The binder covers a sheet of β-strands on Cas2, a CRISPR-associated endoribonuclease from Cutibacterium. The middle of this surface is largely hydrophobic, with polar and charged residues around its rim.

Target sequence: MSRQPDEMAYLIAYDIVDDRRRDMVAKVLGGYGNRVQYSVFIVVCTKAALLRLRRKLTGVIDCEEDSILVALLGPDGGADLSVDWIGRSRRVFDDAPVIV

Starting minibinder, 85 residues: SSAIDRAIEAVRRARTPEERAEAIVRLMREAAGSRDREAVRRALRFLASALRGAGPEVMRALMFIIYQETDSPRVRAYIRRNYLQ

Computed backbone of the complex, before any changes:
């Protein structure tokens, strides 16, 4: 096992309406990381690889119906870019506080 | 109430980093298995906030659980290096 320079860990969780698209998303993510749960993956990759992954996912989903959460886990806890959305939930989830 | 809503409440009530990390994993499981799209959206919204606000102790506990559950040598090696000794 090896660590690449500038790799970070991301949690990617998704809600995909269509079964076919859901399987495609899982297949794409399987090439980058490992499933933790049915629709939750942990991906270890560089920022450049994450950008490529985002482009692939955007091409697979229906942005009006589907949502993908991308959360930076570390090691850098980043500021406003630590949580990002692809698809329907992008603007709805932006900066809304939740008491935890 | 739904299983997702109960899982969200468990995260809120958690008193230790270990309890919170376990509750977060449980919430992820419930969201992954649910066909209730509105509940899943609530779960994802809550997860985003919980992860954004998680401190080092919660993140370490969460990564330890993932370390035990993943079969990815790459993910396991990353977690060991950055979160475990």
């Amino acid at each position: 096992m090896s660590r690449q320079p500038d790799e970070m860990a991301y949690l990617i969780a998704y809600d995909i309406v269509d079964d076919r698209r859901r399987d495609m998303v899982a297949k794409v993510l399987g090439g980058y990381g490992n499933r933790v749960q049915y629709s939750v993956f942990i991906v270890v990759c560089t920022k450049a690889a994450l950008l490529r992954l985002r482009r692939k996912l955007t091409g697979v989903i229906d942005c009006e119906e589907d949502s993908i959460l991308v959360a930076l886990l570390g090691p850098d806890g980043g500021a406003d870019l630590s949580v990002d959305w692809i698809g329907r939930s992008r603007r709805v989830f932006d900066d809304a506080p939740v008491i935890v | 109430s739904s299983a997702i809503d109960r899982a969200i409440e468990a995260v809120r009530r958690a008193r230790t980093p270990e309890e919170r990390a376990e509750a977060i994993v449980r919430l992820m499981r419930e969201a992954a298995g649910s066909r209730d799209r509105e509940a899943v959206r609530r779960a994802l919204r809550f997860l985003a906030s919980a992860l954004r606000g998680a401190g080092p102790e919660v993140m370490r506990a969460l990564m330890f659980i993932i370390y035990q559950e993943t079969d990815s040598p790459r993910v396991r090696a990353y977690i060991r290096r950055n979160y475990l000794q």

Binder helices 2 and 4 meet target L11, V40, I42 and L73. Helix 3 runs past target D15, L69 and W85, while helix 5 covers target M8, V44 and P75. All structures here are predictions, and every outcome is computed from them rather than measured. Each mutant is made from the current lead, the best design so far, and residues belong to the binder unless marked as the target's.

## Mutant 1: positions 33, 44, 64 and 72

The mutations are G to A at position 33, L to R at 44, F to L at 64 and S to D at 72. L44 rests against target W85 and S72 hydrogen-bonds to target N34, while the other two make no lasting contact. Computed binding drops sharply, and the binder cannot be placed reliably. Either new charge could be responsible.

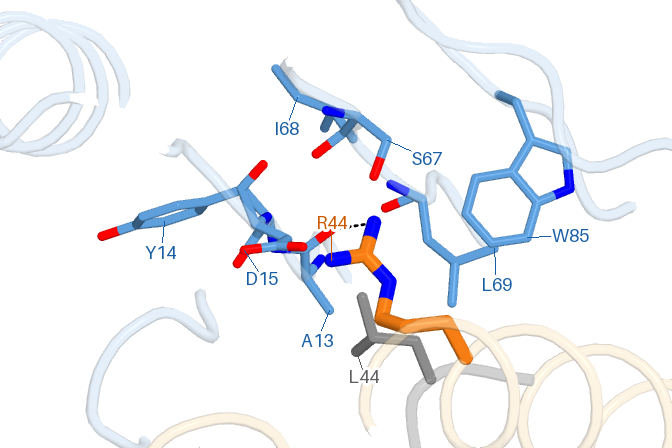
L to R at position 44 near target D15, L69 and W85, with the old side chain gray, the new one orange and target residues blue. In every panel, a dashed line is a polar contact in that particular model; only those that persist from model to model count as bonds in the text.

## Mutant 2: positions 32 and 78

A to G at position 32 accompanies Y to F at 78. A32 touches target Y38, and Y78 lies against target M8, A9, V44 and P75, hydrogen-bonding to target G74's backbone. The pair outperforms the start in silico and becomes the current lead. F78 keeps those neighbors without the hydrogen bond, suggesting that the ring is what matters. G32 only grazes target Y38 and S39, and R52 gains a hydrogen bond to target V83's backbone.

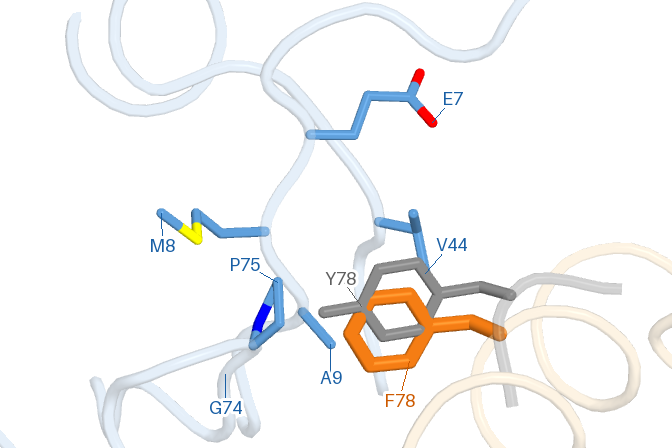
Y to F at position 78 among target M8, A9, V44 and P75.

## Mutant 3: position 70

T to G at position 70 changes a loop residue that brushes target V36. The mutation is predicted to be deleterious and is dropped. G70 makes no lasting contact, and R52 loses its bond to target V83. Glycine may leave the loop too flexible.

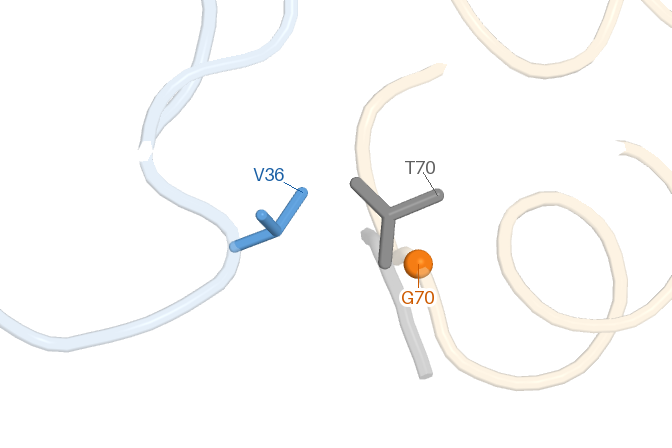
T to G at position 70 beside target V36.

## Mutant 4: positions 37, 40, 41 and 82

This mutant combines R to I at position 37, V to M at 40, R to K at 41 and N to L at 82. The originals sit by target V17, D15, R88 and P75, respectively. It underperforms badly in silico, with no dependable binding arrangement. Three mutations cluster on helix 3 and may disturb its fit around target D15.

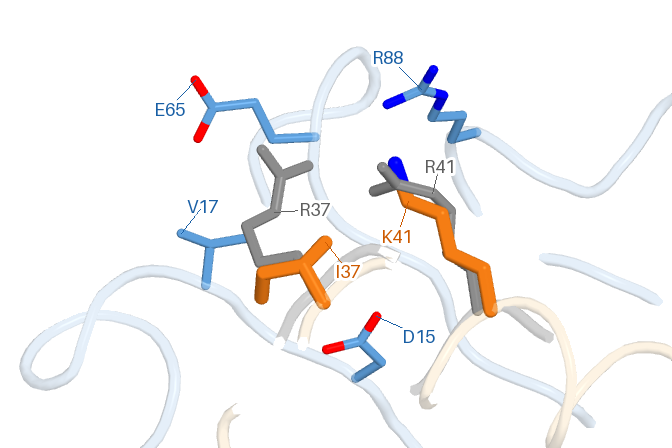
R to K at position 41 and R to I at 37 near target D15, V17, E65 and R88.

## Mutant 5: position 81

R to P at position 81 replaces a helix 5 residue that skims target Q4. The change is predicted to be neutral and is not kept. P81 has no steady partner. Proline usually disrupts helices, but may cost little this near the chain's end.

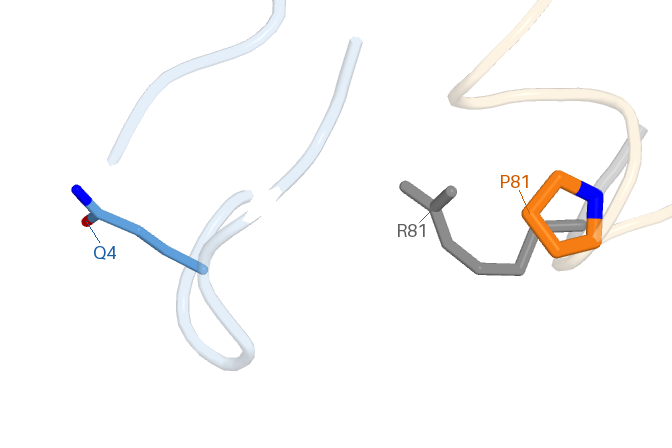
R to P at position 81 near target Q4.

## Mutant 6: positions 37 and 44

R to F at position 37 comes with L to T at 44. R37 touches target V17, and L44 nestles against target Y14, D15 and W85. Predicted binding is far weaker, and the binder's placement becomes uncertain. Threonine may fill leucine's space poorly, and phenylalanine removes a positive charge near acidic target residues.

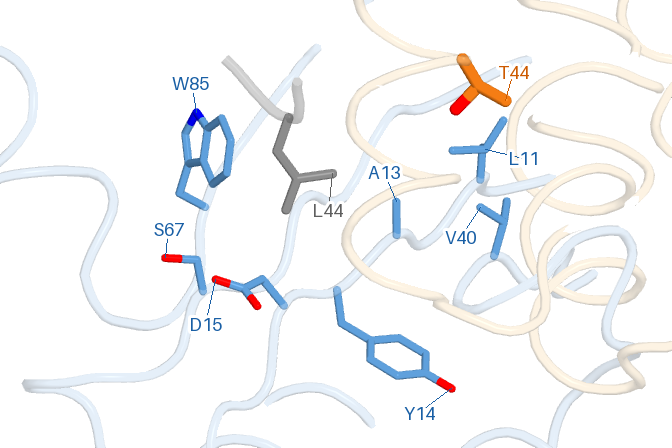
L to T at position 44, laid onto the earlier design's pose, near target Y14, D15 and W85.

## Mutant 7: positions 29, 47, 66 and 81

Here the mutations are R to Y at position 29, L to R at 47, I to M at 66 and R to H at 81. L47 contacts target L69, I66 contacts target V36 and I42, and both arginines touch Cas2 only lightly. Computed binding falls steeply, leaving no trustworthy complex. A charge in L47's hydrophobic site is a plausible cause, though it is not tested alone.

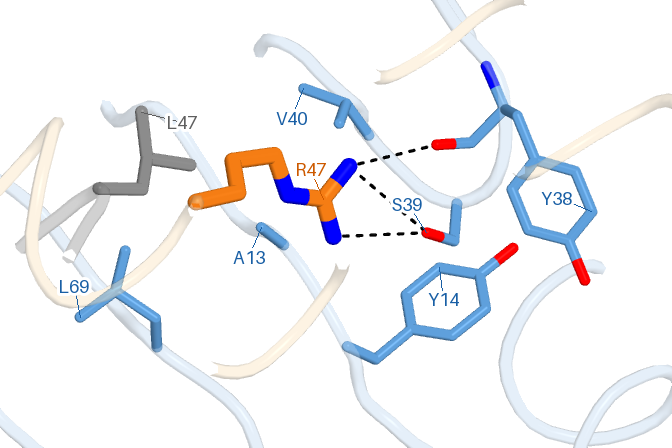
L to R at position 47 near target A13, V40 and L69.

## Mutant 8: positions 40 and 41

V to K at position 40 is paired with R to Q at 41. V40 touches target D15, while R41 sits near the like charge of target R88. Predicted to bind more tightly, this mutant takes over as the current lead. K40 lies against target D15, and Q41 hydrogen-bonds to that aspartate and touches target R90. Together they probably move positive charge to a more welcoming spot.

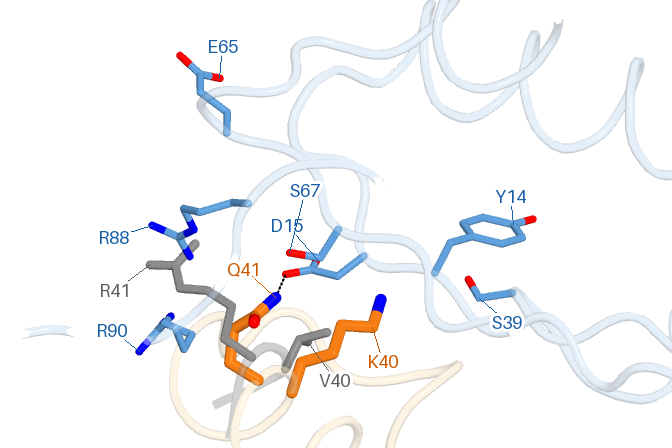
R to Q at position 41 and V to K at 40 near target D15, R88 and R90.

## Mutant 9: positions 48 and 56

A to I at position 48 and P to T at 56 alter residues touching target L69 and D76, respectively. Computed binding holds level, so the current lead stays. I48 also reaches target V83, but T56 makes little contact and L47 loses target L69. Gains and losses may cancel.

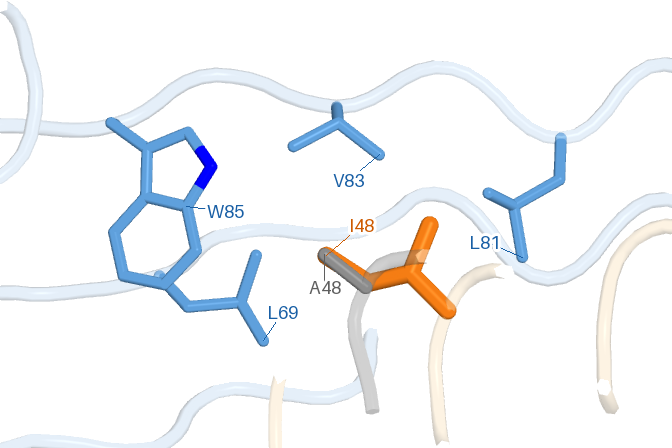
A to I at position 48 near target L69, V83 and W85.

## Mutant 10: positions 32 and 69

G to I at position 32 joins E to T at 69. G32 grazes target Y38 and S39, and E69 brushes target Q37. The pair is predicted to be strongly deleterious, and its contacts cannot be read reliably. Isoleucine may be too bulky where alanine and glycine both fit.

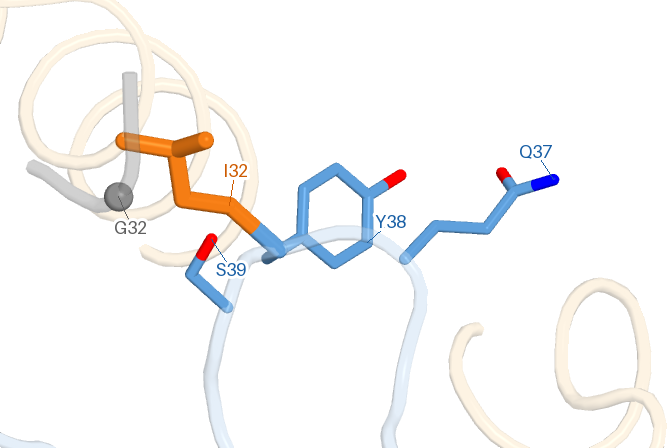
G to I at position 32 beside target Q37, Y38 and S39.

## Mutant 11: positions 41 and 52

Q to R at position 41 is combined with R to E at 52. Q41 contacts target D15 and R90, and R52 leans on target V83. Computed binding plunges, with no convincing placement. R41, tolerated earlier beside V40, may be unwelcome between K40 and the target's arginines, while E52 could repel target D80.

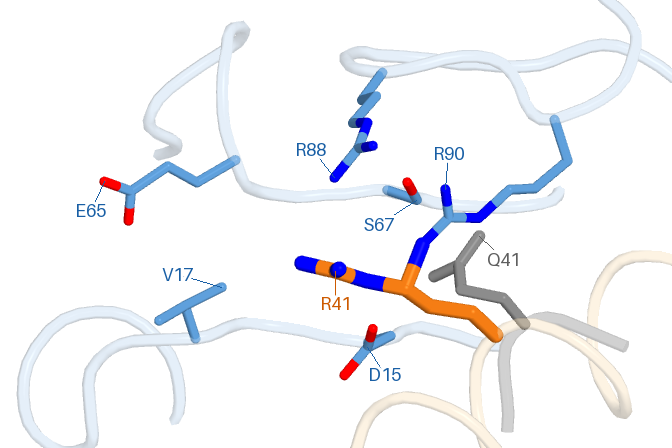
Q to R at position 41 near target D15, R88 and R90.

## Mutant 12: positions 41 and 52 again

Q to R at position 41 now accompanies R to D at 52, replacing the same partners of target D15, R90 and V83. This mutant also underperforms heavily in silico and lacks a settled position. Both versions restore R41 and make position 52 acidic, so the two effects cannot be separated.

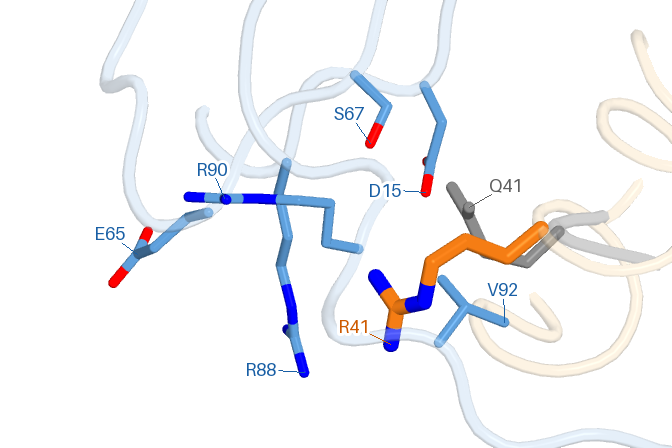
Q to R at position 41 near target D15, R88, R90 and V92.

## Mutant 13: position 56

P to Y at position 56 swaps a helix 4 residue that rests on target D76. The mutant is predicted to bind much more weakly. Y56 touches target G77 instead, and F78 and Y83 lose contact with target E7 and G74, respectively. The large ring may fit this target loop poorly, since the smaller threonine is tolerated in mutant 9.

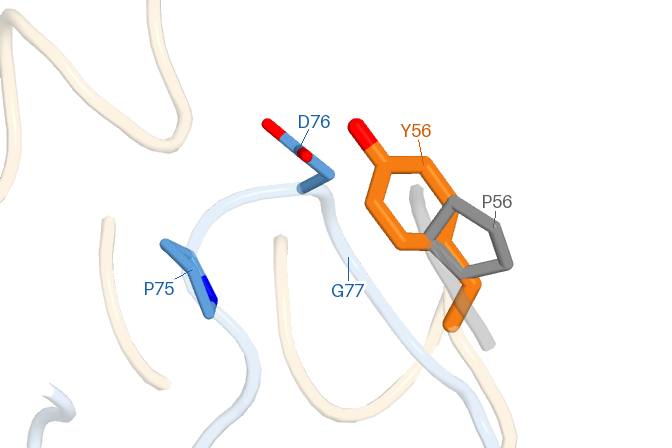
P to Y at position 56 beside target P75, D76 and G77.

## Mutant 14: position 29

R to F at position 29 replaces a residue in glancing contact with target Q37. Computed binding goes up, making this the current lead. F29 lies against target Q37 and hydrogen-bonds to it through its own backbone, while G32 gains backbone hydrogen bonds with target S39. Phenylalanine seems to help seat helix 2.

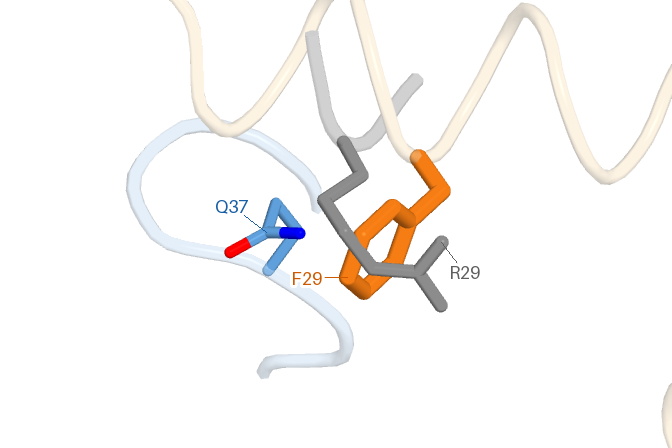
R to F at position 29 beside target Q37.

## Mutant 15: position 75

V to I at position 75 enlarges a side chain that touches target I42. The prediction is neutral, and the current lead is unchanged. I75 also reaches target N34, while R45 loses contact with target V92. There appears to be room for the extra carbon but little reward.

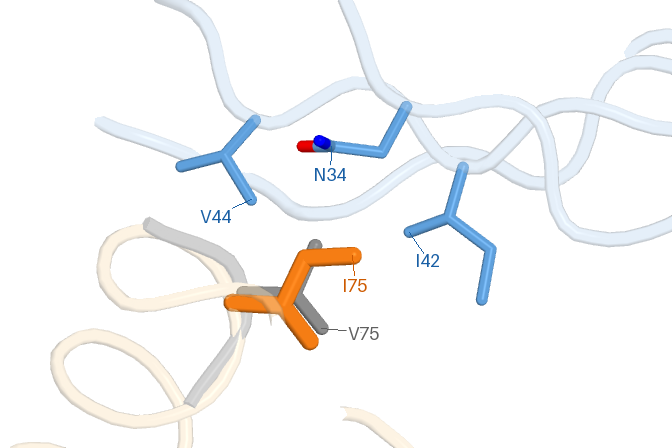
V to I at position 75 near target N34, I42 and V44.

## Mutant 16: positions 28, 53, 64 and 75

The mutations are M to I at position 28, G to E at 53, F to L at 64 and V to I at 75. M28 contacts target L11 and V40, G53 skims target G78, V75 touches target I42, and F64 has no steady target partner. The set is predicted to be beneficial and is kept. Contacts at these positions change little, apart from I75 reaching target N34, and that mutation is neutral alone. The contacts do not explain the gain.

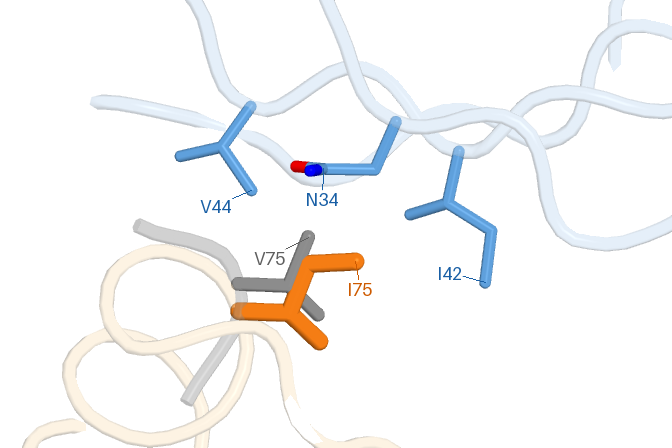
V to I at position 75 with target N34, I42 and V44.

## What this surface asks of a binder

Mutant 16 is the best design overall and far outperforms the start in silico. It carries I28, F29, G32, K40, Q41, E53, L64, I75 and F78.

Final sequence: SSAIDRAIEAVRRARTPEERAEAIVRLIFEAGGSRDREAKQRALRFLASALREAGPEVMRALMLIIYQETDSPRIRAFIRRNYLQ

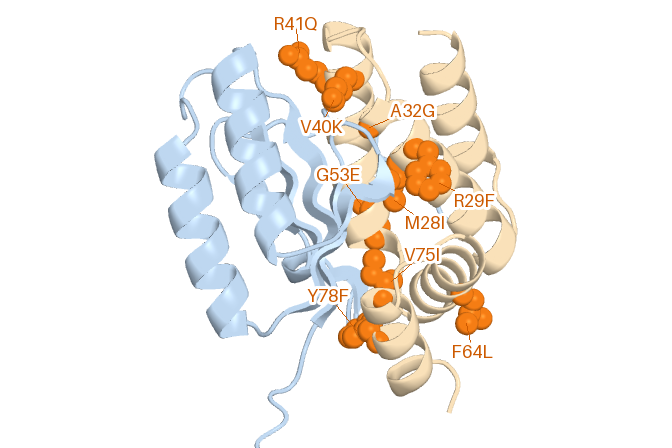
The final complex, with Cas2 pale blue, the binder pale orange and side chains that differ from the start as orange spheres.

The predictions favor a hydrophobic center: I28 on target L11 and V40, L47 on target L69, M59 and M63 on target L73, and I66 and I75 on target I42. An aromatic ring at 78 covers target M8, A9, V44 and P75 and needs no hydroxyl.

At the rim, they favor R37, K40 and a neutral Q41 around target D15, which supplies polar partners for the aspartate without an arginine at 41 near target R88. Phenylalanine at 29 and a tiny residue at 32 suit backbone hydrogen bonding to target Q37 and S39. Elsewhere, R52 meets target D80 and V83, S72 bonds to target N34, and R74 pairs with target E7.

The clearest things to avoid are tyrosine at 56 and glycine at 70, each predicted to be deleterious alone. Charged or polar replacements for L44 and L47, hydrophobic replacements for R37, bulk at 32 and acids at 52 also look risky, though that evidence comes only from combined mutations.